# Editing a nanobody against an MBF1-like protein

This nanobody covers a patch of helices and connecting loops on a putative MBF1-like transcription factor from Clostridiaceae. Charged side chains line the edges of the patch, with small residues, a histidine and a tyrosine between them.

The target sequence: MDIGTKIKTLRETAGISLRKLAELSNIAPSHLSYIESNKTNPTIEKLDSICKALNISLIQFLSDNELEPIALTPDLKELLESAKHLSSSQIEALKITAKVFKEGR

The starting nanobody: QVQLVQSGGGLVQAGGSLRLSCAASVRISLIDSMGWYRQAPGKQRELVADIDNKGEPMYADSGKGRFTISRDNAKNTVYLQMNRLKPEDTAVYYCHAFNVEYDSDDAWGQGTQVTVSS

This is the structural model for those sequences.
């Protein structure tokens, strides 16, 4: 799922308007509209602000599941560099779990 | 690259009014949105008002009912009219522009100080 599509889905599920999310995240409404429609990619700073406004962590947002942080977007290679401060065993557990799920359960 | 030149601002008594102006180096009809953010000392920069290329305004709650944003395509300028100013409105105000076509960094004006004395 595209970053913008996921943002829009989460916002609508939370029952808040685009204008309210724009205010809470300090992003211009037209810019947020373009982000949600996948016409532009947000910076990591802007994405973090959006996630905070939606009461989720950036890590949780980047996971591809309903409740579990498993899926990563194409930009997640750069975020993996940021996440290398997590323990090696935590990272290995997530890698193994994602691999098993991708191979068709 | 879009350059933004701000004017207006200054010192005003509480209850007074100011008008901020922001002129763009390119036609503002080609810019997807323009608006203002403000930053008070020790606080995060916050959105104040925005207007899109269709002329639809958006106002943050802090200035709703007191602030009016407008575009003048002929003068290539966006205006923020601020009425009934309060000491809490004291901040540096930054003009902002966004245009998806350039896939660019946001463009910012130089900032202008607004000081509202009690």
């Amino acid at each position: 799922m595209d970053i913008g599509t996921k943002i829009k889905t989460l916002r609508e599920t939370a029952g808040i308007s685009l204008r309210k999310l724009a205010e809470l995240s300090n992003i211009a409404p037209s810019h947020l509209s373009y982000i949600e429609s996948n016409k532009t990619n947000p910076t990591i700073e802007k994405l973090d602000s959006i996630c905070k406004a939606l009461n989720i962590s950036l890590i949780q947002f980047l996971s591809d599941n309903e409740l579990e942080p498993i899926a990563l977007t194409p930009d997640l290679k750069e975020l993996l560099e940021s996440a290398k401060h997590l323990s090696s065993s935590q990272i290995e557990a997530l890698k193994i779990t994602a691999k098993v799920f991708k191979e068709g359960r | 690259q879009v350059q933004l030149v701000q004017s207006g601002g200054g010192l005003v008594q509480a209850g007074g009014s100011l008008r901020l102006s922001c002129a763009a180096s390119v036609r503002i009809s080609l810019i997807d949105s323009m608006g203002w953010y403000r930053q008070a000392p020790g606080k995060q920069r916050e959105l104040v008002a925005d207007i899109d290329n269709k002329g639809e305004p958006m106002y943050a709650d802090s200035g709703k009912g007191r602030f009016t944003i407008s575009r003048d395509n002929a003068k290539n300028t966006v205006y923020l009219q601020m009425n009934r100013l309060k000491p809490e409105d004291t901040a540096v105000y930054y003009c902002h522009a966004f245009n998806v076509e350039y896939d660019s960094d946001d463009a910012w004006g130089q900032g202008t100080q607004v000081t509202v004395s009690s």

Numbering runs sequentially along each chain and follows no antibody scheme. Every structure and effect described here comes from computation, and none is measured.

At the start, the binder's CDR1 loop meets target Ser30 and Tyr34, CDR2 rests on Glu23 and Pro29, and CDR3 reaches His31, Tyr34, Lys39 and Lys46. The framework adds contacts with Lys20, Glu23, Asn26 and Ala28. Each mutant is built on the reference, meaning the best design so far, and compared with it.

## D106E

Binder Asp106, in CDR3, forms a salt bridge with target Lys46. True or false: lengthening it to glutamate leaves predicted binding about equal?

False; the mutant is predicted to bind far better. Glu106 keeps the salt bridge and also packs against target His31. The extra methylene probably lets one side chain serve both partners. This mutant becomes the reference.

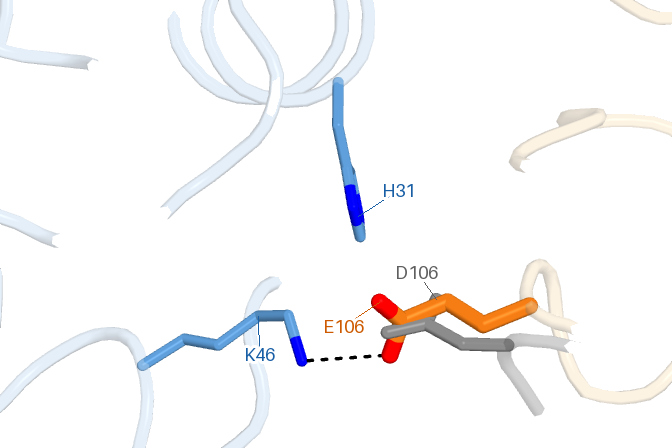
D106E beside target His31 and Lys46, with the old side chain gray, the new one orange and target residues blue. The close-ups each come from a single predicted structure, whose polar contacts are dashed; the text follows the consensus of the predictions, so the two can differ.

## D32I+D105Y

In the reference, binder Asp32 of CDR1 only grazes target Ser30 and Tyr34, while Asp105 of CDR3 hydrogen-bonds to Thr40. Would one expect weaker binding with isoleucine and tyrosine in their places?

No, the prediction is for better binding. Ile32 packs on target Tyr34 and Tyr105 on Thr40, although binder Tyr37 loses its hydrogen bond to the Asn26 backbone. Trading charges for packing surface may help, but this pair alone cannot say which edit matters. Both join the reference.

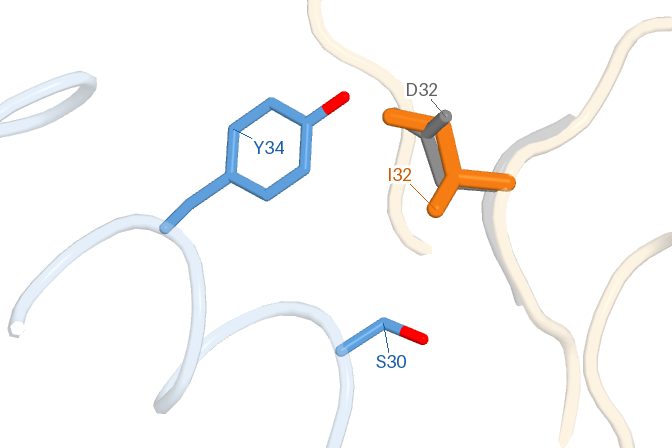
The D32I edit with target Ser30 and Tyr34.

## I32F

Binder Ile32 lies against the ring of target Tyr34. Does a phenylalanine here gain or lose affinity?

It loses a great deal of predicted affinity. Phe32 still packs on Tyr34, and binder Ser33 even gains a hydrogen bond to target Ser30, so the contacts do not explain the drop. A rigid ring may be awkward to fit here. Ile32 stays.

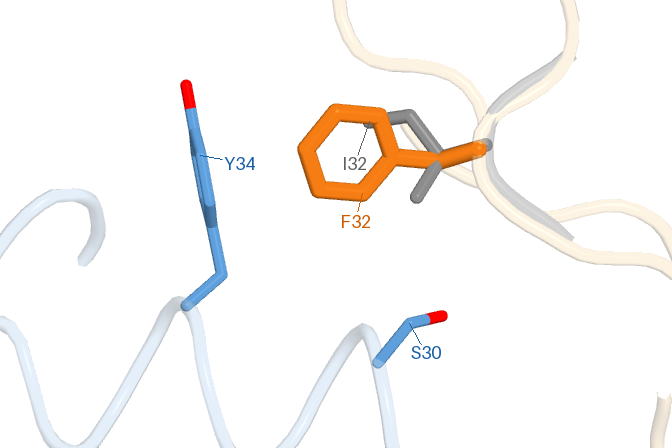
I32F alongside target Ser30 and Tyr34.

## M58L+Y105N

Binder Met58, in CDR2, spans target Arg19, Glu23 and Pro29, and Tyr105 rests on Thr40. How would leucine at 58 and asparagine at 105 change engagement with the target?

They leave modelled engagement about the same. Leu58 holds Arg19 and Pro29 but misses Glu23, against which binder Asp61 also stops packing. Asn105 still lies on Thr40. The packing on Glu23 may be dispensable, though the edits could offset each other. Neither is carried forward.

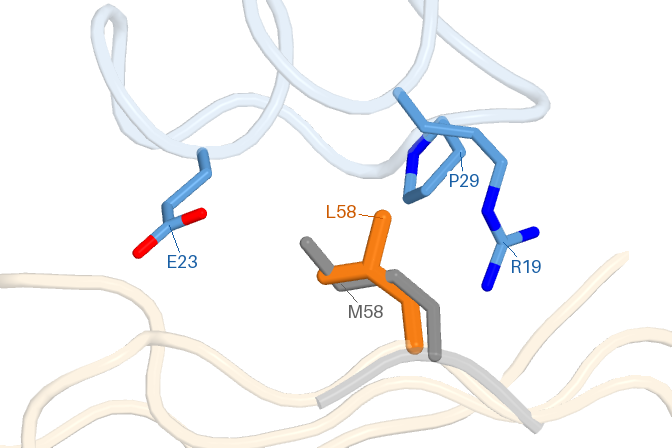
M58L with target Arg19, Glu23 and Pro29.

## H96L+E106D

Binder His96, at the base of CDR3, brushes target Ala28, and Glu106 engages His31 and Lys46. What is the call on leucine at 96 with aspartate back at 106: keep, cut or indifferent?

Cut; predicted binding is far worse. Asp106 retains the salt bridge but loses His31, and Leu96 makes no steady contact. The binder shifts, giving up framework contacts with target Glu23, Asn26 and Ala28. Undoing the earlier gain at 106 could account for much of this, so the effect of Leu96 is unclear.

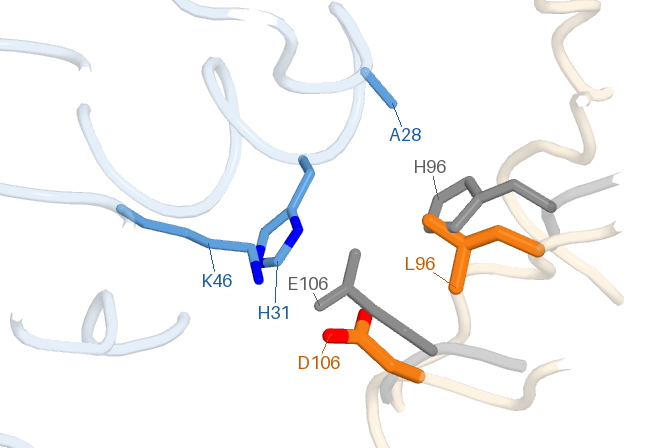
H96L and E106D with target Ala28, His31 and Lys46.

## Y105F

Binder Tyr105 packs on target Thr40, and phenylalanine removes only its hydroxyl. Is it true that the two designs should bind about equally?

It is false; the mutant is predicted to bind worse. Phe105 still packs on Thr40, and no lost hydrogen bond accounts for the difference. The hydroxyl may suit these polar surroundings better than a bare ring does, but that is a guess. Tyr105 stays.

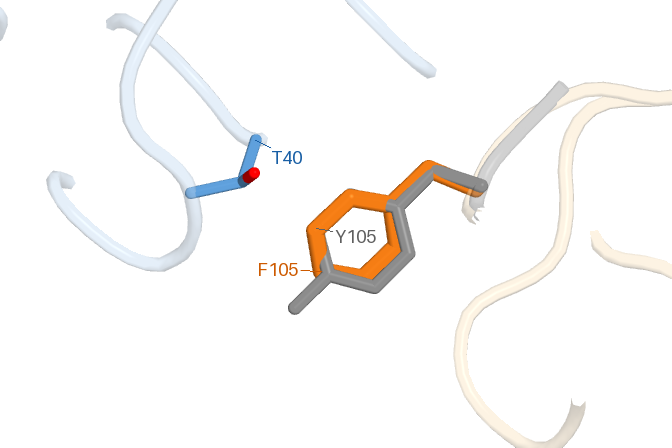
Y105F next to target Thr40.

## P57L+Y105I

Binder Pro57, in CDR2, makes only glancing contact with target Arg19, while Tyr105 sits on Thr40. Would one anticipate weaker binding with leucine at 57 and isoleucine at 105?

No, the model anticipates comparable binding. The Leu57 backbone hydrogen-bonds to Arg19, while binder Met58 loses its packing there. Ile105 leaves Thr40 and just skims target His31. A gain may cancel a loss, or both edits may matter little, so position 105 cannot be said to require a polar group. The reference is unchanged.

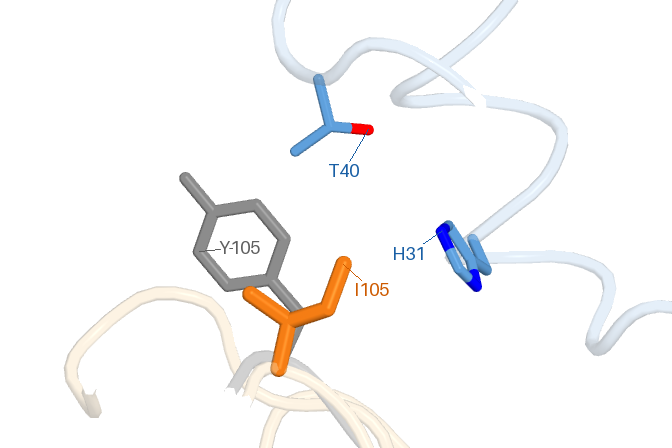
The Y105I edit with target His31 and Thr40.

## P57T

This time binder Pro57, with its faint contact to target Arg19, changes alone. Does threonine gain or lose affinity?

Neither; predicted affinity is essentially unchanged. Like leucine, Thr57 forms a backbone hydrogen bond to Arg19. Replacing proline frees the backbone, but a bond at the rim of the interface competes with water and may be worth little. Pro57 remains.

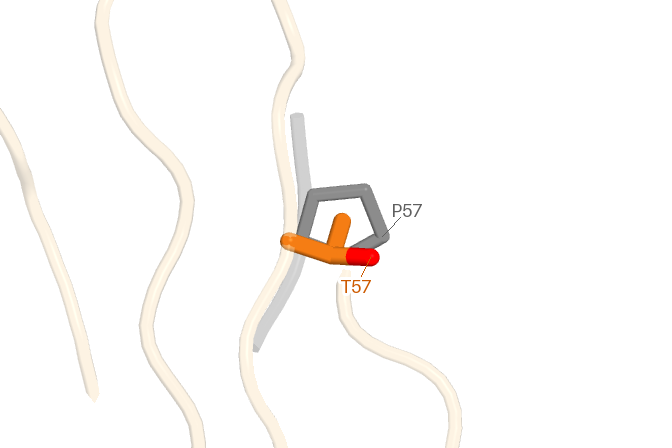
A close-up of P57T, with no target residue near enough to be drawn.

## D50L+Y59T

In CDR2, binder Asp50 packs on target Pro29, and Tyr59 is only just in contact with Arg19. How would leucine at 50 and threonine at 59 change engagement?

They weaken it sharply in the prediction. No reliable binding pose emerges, so there are no new contacts to read. Leucine might crowd Pro29, or losing the tyrosine might unsettle the binder's own structure. The two cannot be separated, and both are dropped.

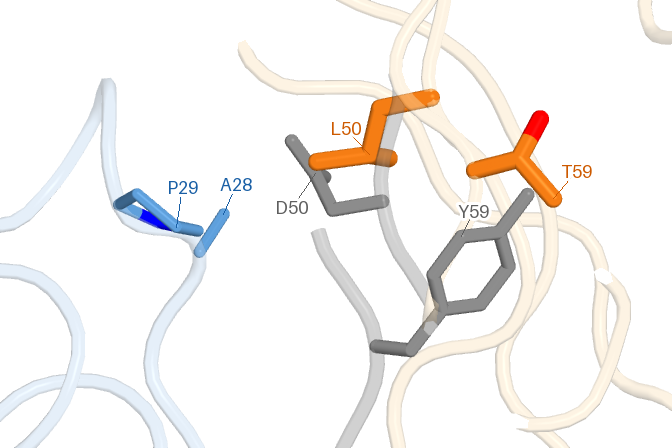
D50L and Y59T with target Ala28 and Pro29.

## I32L+F98L

Binder Ile32 touches target Tyr34, and Phe98 of CDR3 packs across Ser30, His31 and Tyr34. Leucine at both positions: keep, cut or indifferent?

Cut; computed binding falls steeply, and the model cannot place the binder with confidence. Leucine keeps both sites hydrophobic but lacks the broad, flat face of Phe98. Losing that face is a plausible cause, although the change in branching at 32 may contribute.

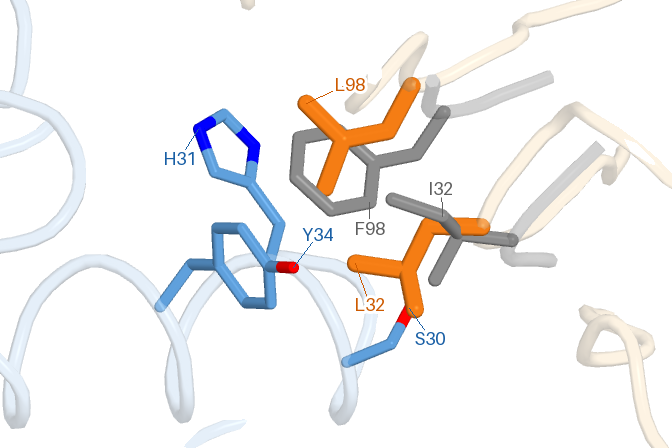
I32L and F98L with target Ser30, His31 and Tyr34.

## F98R+E106P

Binder Phe98 and Glu106 share target His31, with the first also covering Ser30 and Tyr34 and the second pairing with Lys46. True or false: arginine at 98 and proline at 106 give about equal binding?

False; predicted binding is far worse, with no dependable pose. Proline cannot form the salt bridge and constrains the loop, while arginine puts a charge where a nonpolar ring sat. Either could be enough, and neither is kept.

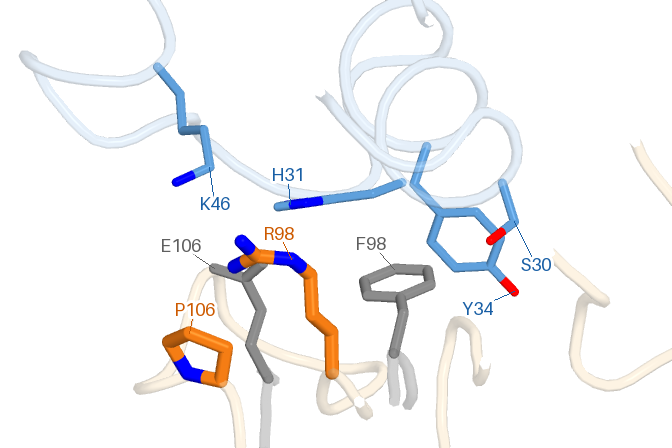
F98R and E106P with target Ser30, His31, Tyr34 and Lys46.

## F98N+E106N

Now asparagine replaces both binder Phe98, on target Ser30, His31 and Tyr34, and Glu106, on His31 and Lys46. Should these small, neutral amides bind less well than the reference?

Yes, much weaker binding is predicted, and the pose is again uncertain. Asparagine offers neither the ring's surface nor the glutamate's reach and charge. Since no new charge or proline is involved, losing the original side chains looks like the problem, though their shares are unknown. The reference stands.

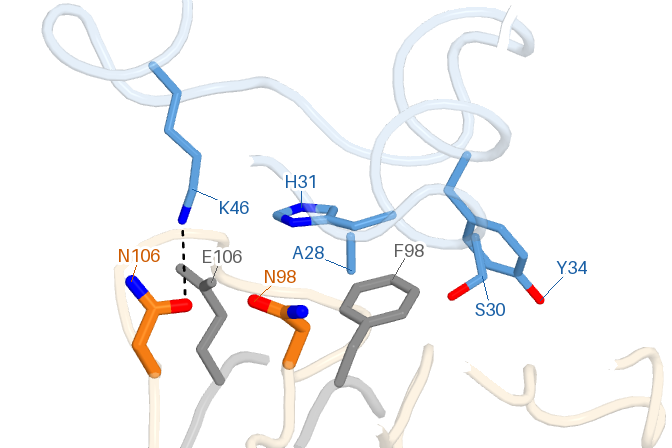
F98N and E106N with target Ala28, Ser30, His31, Tyr34 and Lys46.

## I32D+D52E

Binder Ile32 packs on target Tyr34, and Asp52 of CDR2 lightly touches Ser30. Does restoring aspartate at 32 while lengthening 52 to glutamate gain or lose affinity?

It loses heavily in the prediction, and no convincing pose is found. Asp32 appeared in earlier designs that did dock, which casts suspicion on Glu52, perhaps too long for the space near Ser30. The pair is discarded.

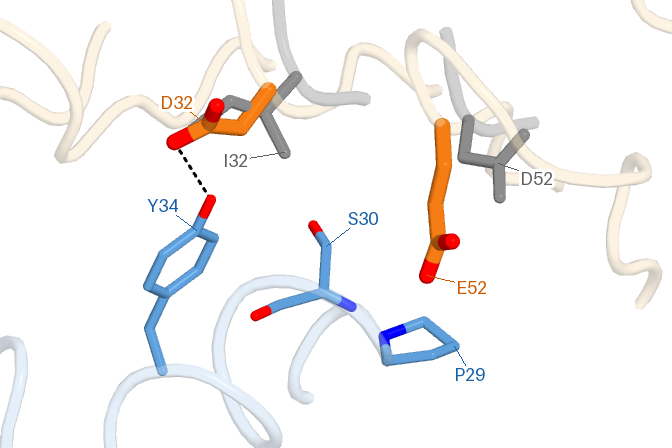
I32D and D52E with target Pro29, Ser30 and Tyr34.

## I32Y

Binder Ile32, lying against target Tyr34, becomes a tyrosine itself. How would that change engagement?

Modelled engagement is greatly weakened. Tyr32 packs on both Ser30 and Tyr34, and binder Ser33 gains a hydrogen bond to Ser30, while Asp61 stops packing on target Glu23. Together with phenylalanine, this suggests that a ring at 32 disturbs the wider fit despite making local contacts. Ile32 is retained.

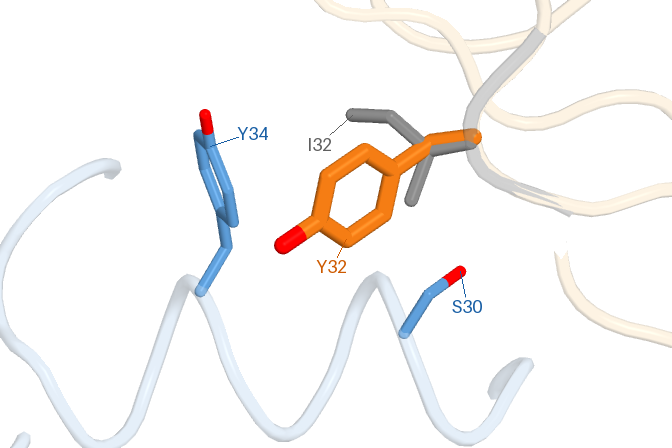
I32Y with target Ser30 and Tyr34, the old binder laid onto the new pose.

## S33T+Y105R

Binder Ser33, in CDR1, skims target Ala28 and Ser30, and Tyr105 lies on Thr40. What is the call on threonine at 33 with arginine at 105?

Cut; predicted binding worsens greatly, and the model settles on no trustworthy pose. Arginine would bring positive charge toward target Lys39 and Lys46, and threonine's extra methyl might crowd Ser30. Neither explanation is tested separately.

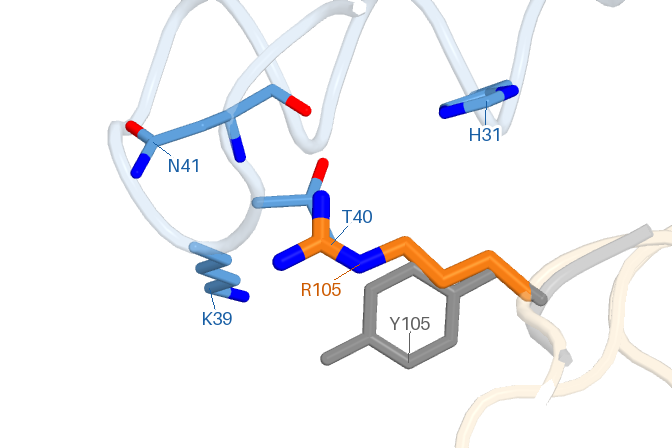
Y105R with target His31, Lys39, Thr40 and Asn41, the mutant laid onto the earlier design's pose.

## I32D

Binder Ile32, packed on target Tyr34, reverts to aspartate with no accompanying edit. True or false: this mutant and the reference bind about equally?

True, about equally in the prediction. Asp32 hydrogen-bonds to Tyr34, apparently a fair exchange for isoleucine's packing. This suggests that D105Y supplies most of the gain in D32I+D105Y, and that the loss in I32D+D52E depends on Glu52. The reference keeps Ile32.

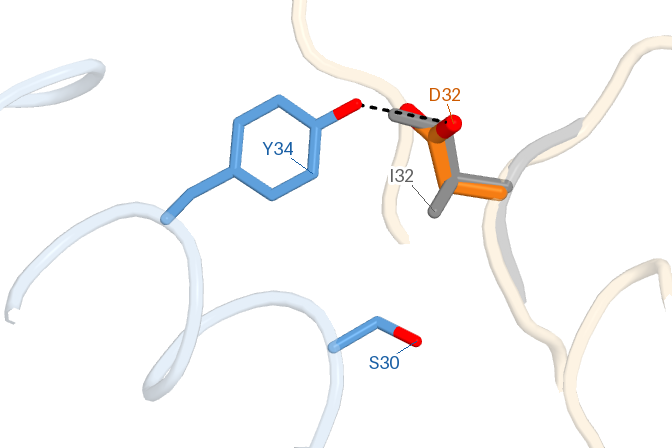
I32D beside target Ser30 and Tyr34.

## What this target wants from a binder

The best design is D32I+D105Y+D106E, predicted to bind far better than the start, with an interface modelled at moderate confidence.

Its sequence: QVQLVQSGGGLVQAGGSLRLSCAASVRISLIISMGWYRQAPGKQRELVADIDNKGEPMYADSGKGRFTISRDNAKNTVYLQMNRLKPEDTAVYYCHAFNVEYDSYEAWGQGTQVTVSS

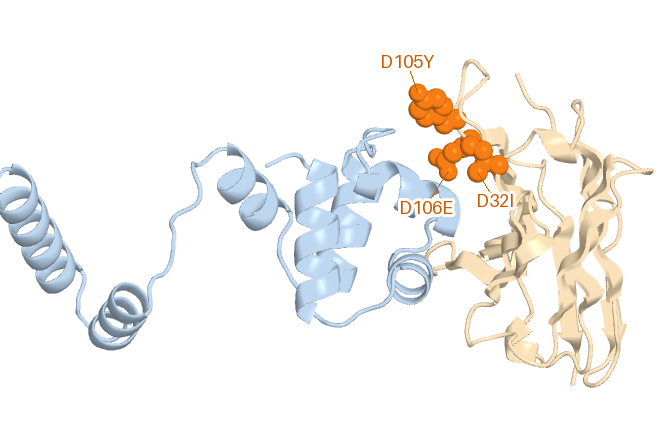
The final complex, with the target pale blue, the binder pale orange and side chains that differ from the start as orange spheres.

The predictions most clearly favor glutamate at binder position 106, long enough to pack on target His31 while pairing with Lys46. They also favor keeping the ring of Phe98 across Ser30, His31 and Tyr34, although it is never edited alone. At 105, beside Thr40, tyrosine does better than phenylalanine and apparently aspartate, while asparagine and isoleucine hold level in paired edits. At 32, isoleucine and aspartate both suit target Tyr34.

On the other side of the patch, binder Asp50 and Met58 cover target Pro29, and position 57 accepts threonine. In the framework, which is never edited, Tyr37, Arg45 and Leu47 hydrogen-bond with the target loop at Asn26 and Ala28, and Asp61 pairs with Lys20.

The predictions argue against aromatic rings at 32, shortening Glu106 and probably lengthening Asp52. D50L+Y59T and S33T+Y105R are also best avoided, though the responsible edit in each is unknown. Overall, they favor a long acidic side chain at Lys46, a flat ring over His31 and Tyr34, and little added bulk near Ser30.